Mutations in a nanobody against a Paracoccaceae DUF3299 domain-containing protein

The starting design was a nanobody that sat against a DUF3299 domain-containing protein from Paracoccaceae, using its CDR3 loop, part of CDR2 and nearby framework residues. All structures and binding outcomes here were computed, not measured. Numbering is sequential along each chain and follows no antibody scheme.

Target: MTTTEPAFLDFDELYSKVGVLGLEFSPRLAELAGQRVRMQGYLAPAHHGEPGPLVLTRAPFAGCSDCGSGHDWPDDSVFVFPTAAQPEFAPGKLTEVEGVLEYGSLRLADPDVLSLVRLRDAAWQDR

Starting design: EVQLVESGGRLVRTGGSLRLSCAASGFTFSDYNMGWFRQAPGKEREVVAAIFSDDGSTWHADFVKGRFTISRDNAKNTVYLQMNSLKPEDTAVYYCAASEVDSRTGIYIIAYWGQGTQVTVSS

Binder residues Phe37, Val47, Ala50, Trp59 and Ser99 gathered around a hydrophobic target loop bearing Val20 and Leu21. In CDR3, Tyr108 and Ile110 formed backbone hydrogen bonds with target Leu23, while Ile109 lay against target Tyr15, Leu23, Phe25 and Leu116. Each round mutated the working design, meaning the best so far.

Round 1 put glutamate in place of Tyr108 and aspartate in place of Ala111. Predicted affinity was lower. Tyr108 had paired with target Leu23, and Ala111 had grazed target Ser105. The variant could not be placed reliably, so its contacts offered no explanation, although acidic groups may be costly to bury beside a hydrophobic loop.

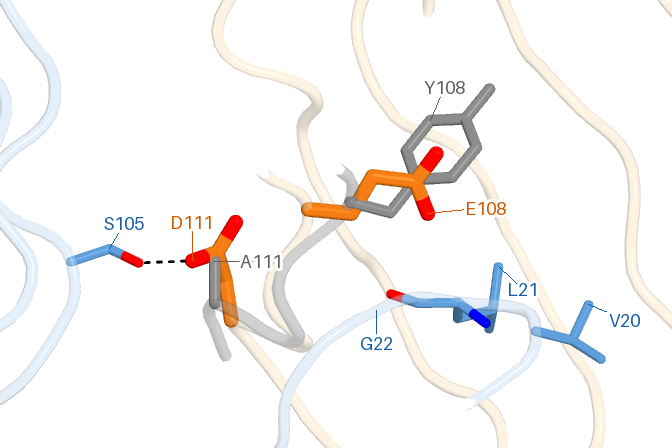
Glutamate in place of Tyr108 and aspartate in place of Ala111 near target Val20, Leu21 and Ser105, with old side chains gray, new ones orange and target residues blue. The close-ups each come from a single predicted structure, whose polar contacts are dashed; some don't hold up in repeat predictions, and the text doesn't count them.

Round 2, with arginine in place of Ile107 and valine in place of Ile109, came out ahead in the prediction. Ile107 had rested against target Leu23 and Asp75, and arginine now formed a salt bridge with that aspartate. Valine kept the hydrophobic contacts at 109 except target Tyr15. Charge pairing plausibly helped, but neither mutation was isolated. Both were carried forward.

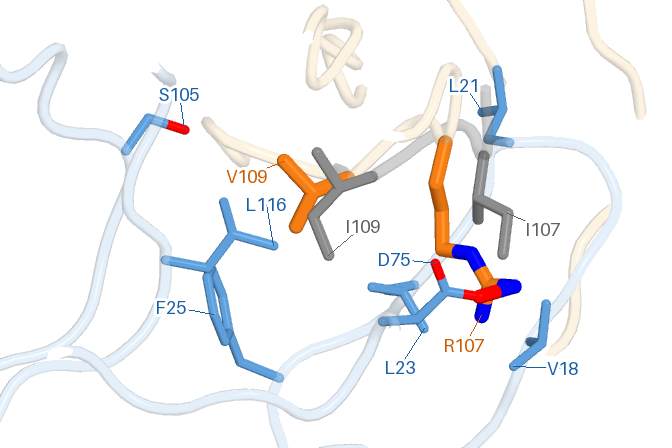
Arginine in place of Ile107 and valine in place of Ile109, with target Leu23, Phe25, Asp75 and Leu116.

In round 3, threonine in place of Ser99 was expected to reduce affinity. Serine had nestled against target Leu21 and hydrogen-bonded to its backbone. Threonine retains the hydroxyl but gave no dependable binding arrangement, suggesting little room for its extra methyl group.

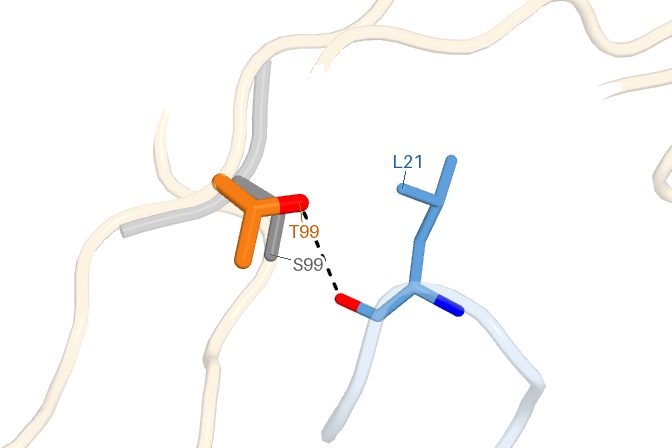
Threonine in place of Ser99, beside target Leu21.

Round 4 combined leucine in place of Arg104 with threonine in place of Ile110. Predicted affinity was about unchanged, and neither was kept. Leucine traded target Val113 for Val55 and Ser77 and added a backbone hydrogen bond with Trp73. Threonine exchanged packing against target Leu21 and Glu24 for a hydrogen bond to the Leu21 backbone, while binder Ser103 gained contacts with target Val113 and Leu114. Gains and losses may have cancelled.

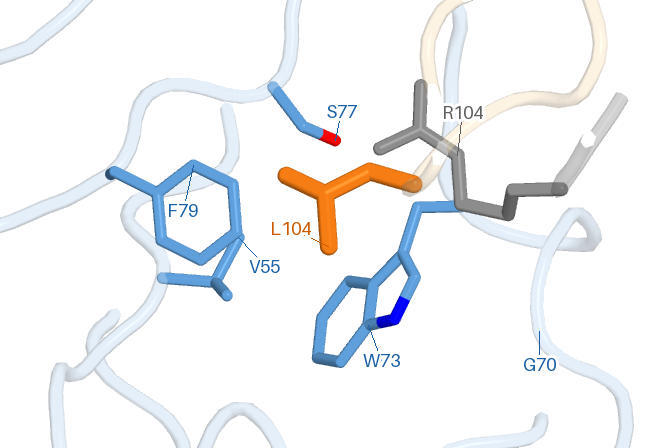
Leucine in place of Arg104 near target Val55, Trp73, Ser77 and Phe79, with the old binder laid onto the new pose.

Round 5 introduced methionine in place of Asp102 and phenylalanine in place of binder Arg107, and the modelled interface deteriorated. Asp102 had only brushed target Leu114 and Leu116, whereas the arginine had paired with target Asp75. Removing that salt bridge was a plausible cause, though the paired mutations and an uncertain pose left this unresolved.

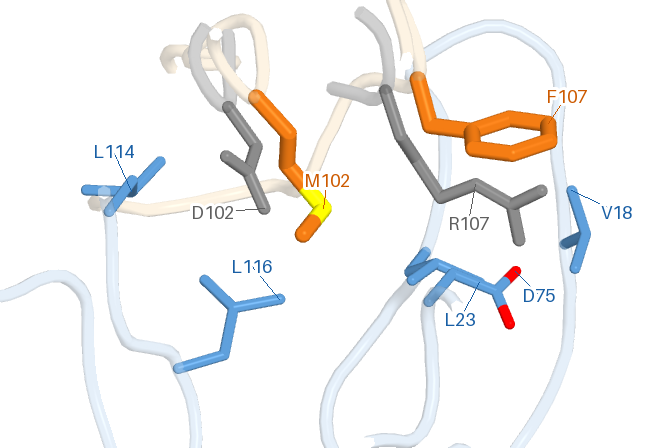
Methionine in place of Asp102 and phenylalanine in place of binder Arg107, with target Leu23, Asp75, Leu114 and Leu116.

Round 6, with isoleucine in place of Asp102 and asparagine in place of Ile110, scored below the working design. No reliable complex emerged. Polar asparagine may have been a poor substitute where Ile110 covered target Leu21 and Glu24, but the mutation at 102 could also have contributed.

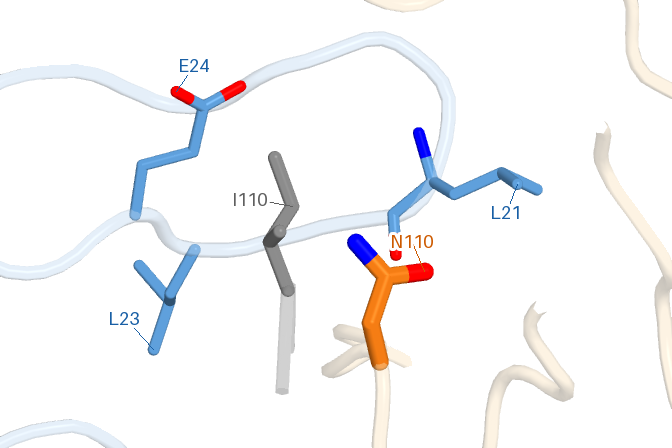
Asparagine in place of Ile110, with target Leu21, Leu23 and Glu24.

In round 7, leucine in place of Tyr108 came out behind in the prediction. It kept the backbone bond with target Leu23 and added packing against Leu21. Elsewhere, binder Asp102 gained a salt bridge with target Arg107 and new hydrogen bonds appeared, while binder Arg104 left target Trp73. These mostly added contacts did not explain the decline.

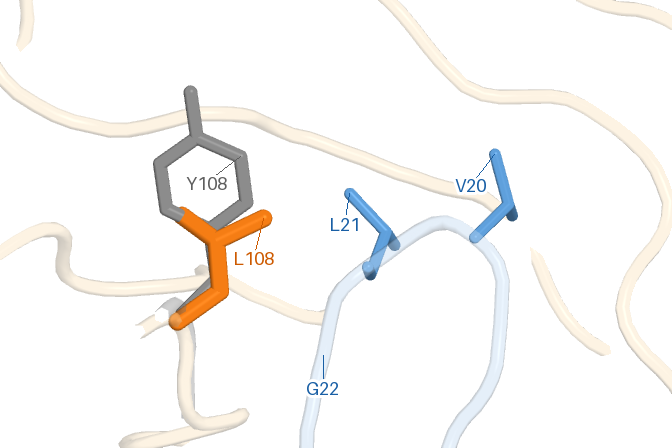
Leucine in place of Tyr108, with target Val20, Leu21 and Gly22.

Round 8 tested phenylalanine in place of Ile110, and predicted affinity was far lower. Isoleucine had fitted against target Leu21 and Glu24 while its backbone paired with Leu23. The variant had no well-defined pose, perhaps because the bulky ring crowded that pairing.

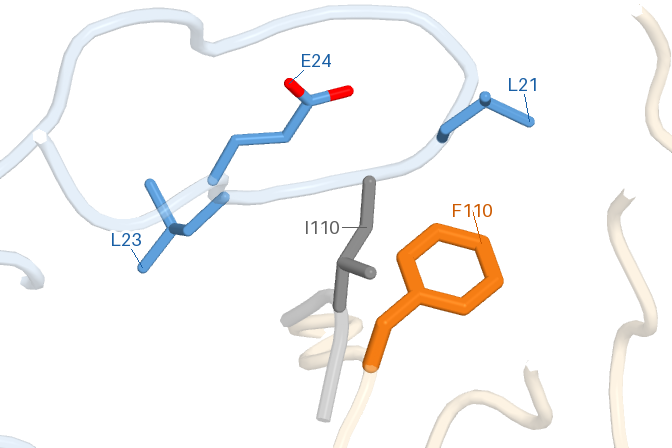
Phenylalanine in place of Ile110, with target Leu21, Leu23 and Glu24.

In round 9, lysine in place of Tyr108 was expected to enhance affinity greatly, and it joined the working design. Lysine lay against target Leu21 and kept the Leu23 backbone bond. Binder Asp102 paired with target Arg107, binder Thr105 reached target His71, and binder Arg104 left target Trp73 and Val113, approaching the like-charged target Arg107. Leucine had produced the same Leu21 contact and salt bridge, so those alone could not explain the gain. Lysine's flexible chain and charged tip may have made the difference.

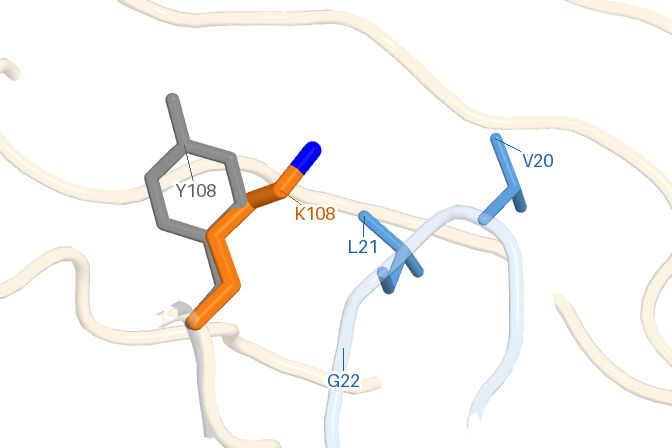
Lysine in place of Tyr108, with target Val20, Leu21 and Gly22.

Round 10, with tyrosine in place of Arg104 and leucine in place of Lys108, scored far below the working design. Its placement was uncertain. Arg104 had by then formed a salt bridge with target Asp112, which tyrosine cannot make, and leucine at 108 had already fared poorly. Either lost positive charge may have mattered.

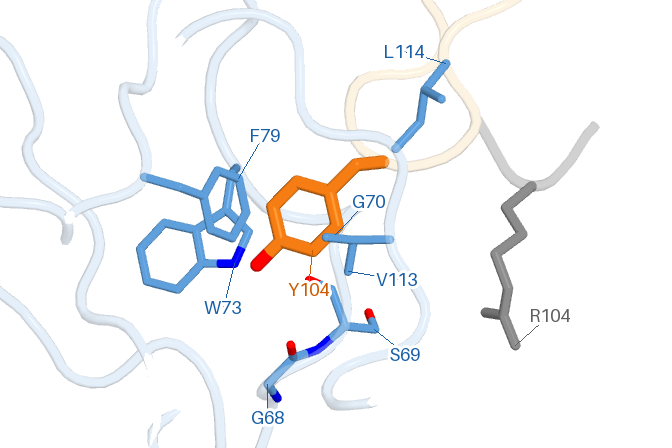
Tyrosine in place of Arg104 near target Trp73, Phe79, Val113 and Leu114, with the variant laid onto the earlier design's pose.

Round 11 brought threonine in place of Asp31 and tyrosine in place of Ser103. The modelled interface improved, and both were kept. Position 31, in CDR1, made no lasting target contact before or after. Ser103 had made none either, but tyrosine lay against target Arg107 and hydrogen-bonded to target Asp112, making it the likelier contributor.

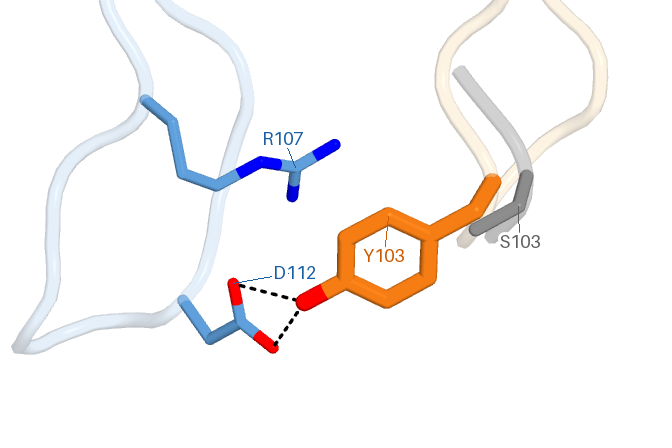
Tyrosine in place of Ser103, with target Arg107 and Asp112.

In round 12, tryptophan in place of Tyr103 and asparagine in place of Val109 lowered predicted affinity. Tryptophan only skimmed target Arg107 and Asp112. Asparagine hydrogen-bonded to target Ser105 and still touched Leu116, but gave up Leu23 and Phe25. Binder Arg107 also lost a hydrogen bond to the target Trp73 backbone. Poorer packing at either mutated site could have been responsible.

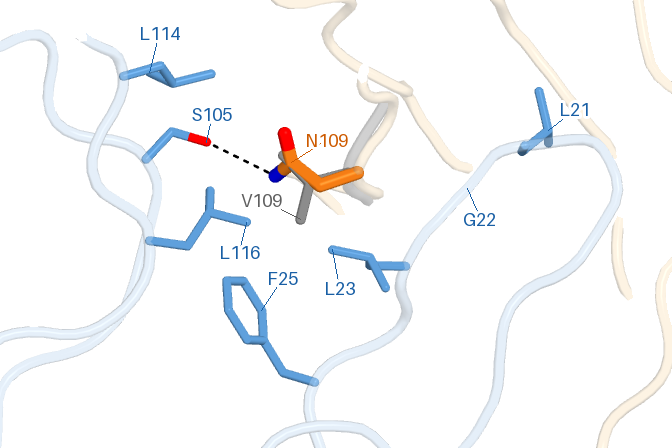
Asparagine in place of Val109, with target Leu23, Phe25, Ser105 and Leu116.

Round 13, with serine in place of Tyr103 and isoleucine in place of Val109, came out behind in the prediction. Isoleucine regained target Tyr15, but serine lost the contacts with target Arg107 and Asp112. Any benefit from the extra hydrophobic contact was apparently too small to compensate.

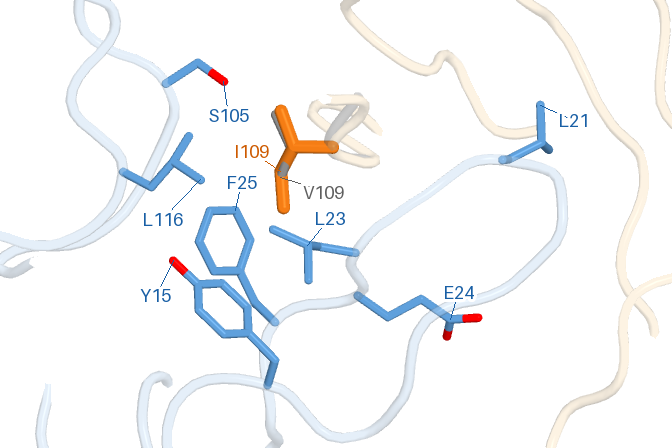
Isoleucine in place of Val109, with target Tyr15, Leu23, Phe25 and Leu116.

Round 14 put leucine in place of Tyr103, and predicted affinity was lower. Leucine made no persistent target contact. This single mutation suggested that hydrophobicity was insufficient here: tyrosine offers both a flat ring for target Arg107 and a hydroxyl for target Asp112.

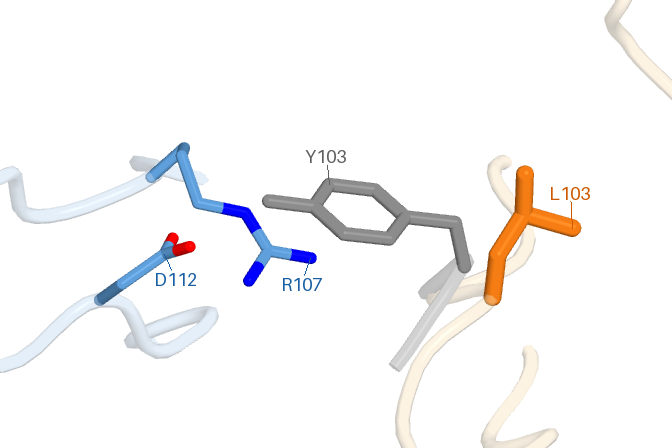
Leucine in place of Tyr103, with target Arg107 and Asp112.

In round 15, tyrosine in place of Trp59 in CDR2 scored about level with the working design and was not adopted. Either ring covered target Val20, although binder Phe52 lost its contact with that valine. The site appeared to tolerate a smaller aromatic residue.

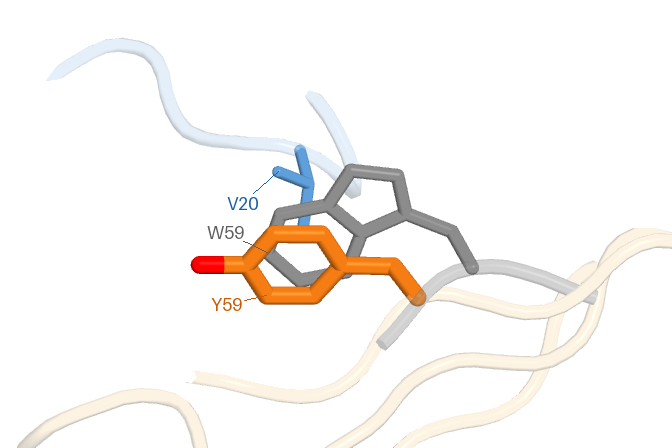
Tyrosine in place of Trp59, beside target Val20.

The best design overall was that of round 11, carrying Thr31, Tyr103, Arg107, Lys108 and Val109. Its predicted affinity was far higher than the starting design's, and its interface was modelled with confidence.

Final design: EVQLVESGGRLVRTGGSLRLSCAASGFTFSTYNMGWFRQAPGKEREVVAAIFSDDGSTWHADFVKGRFTISRDNAKNTVYLQMNSLKPEDTAVYYCAASEVDYRTGRKVIAYWGQGTQVTVSS

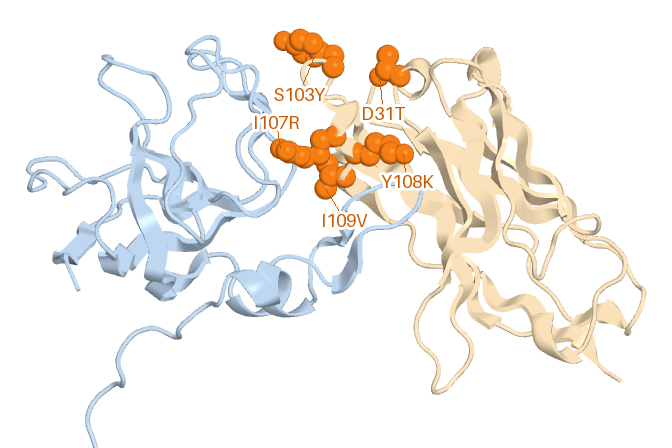
The final complex, with the target pale blue, the binder pale orange and side chains that differ from the start as orange spheres.

The predictions favored a binder that surrounds target Val20 and Leu21 with hydrophobic framework and CDR2 residues and pairs its backbone at 108 and 110 with target Leu23. They favored small serine at binder position 99, compact nonpolar valine at 109 and a beta-branched residue such as isoleucine at 110. Lysine was preferred at 108, where in the final complex it also hydrogen-bonded to the target Val20 backbone. Around this core, the favored binder complemented the target's charges: Arg107 met target Asp75, Arg104 met target Asp112, Asp102 met target Arg107, and Tyr103 spanned those last two target residues. The predictions argued against extra bulk at 99 or 110 and leucine at 103 or 108. Less certainly, because the mutations came in pairs, they disfavored acids at 108 and 111, asparagine at 109 or 110, and aromatic replacements for the binder's arginines at 104 and 107.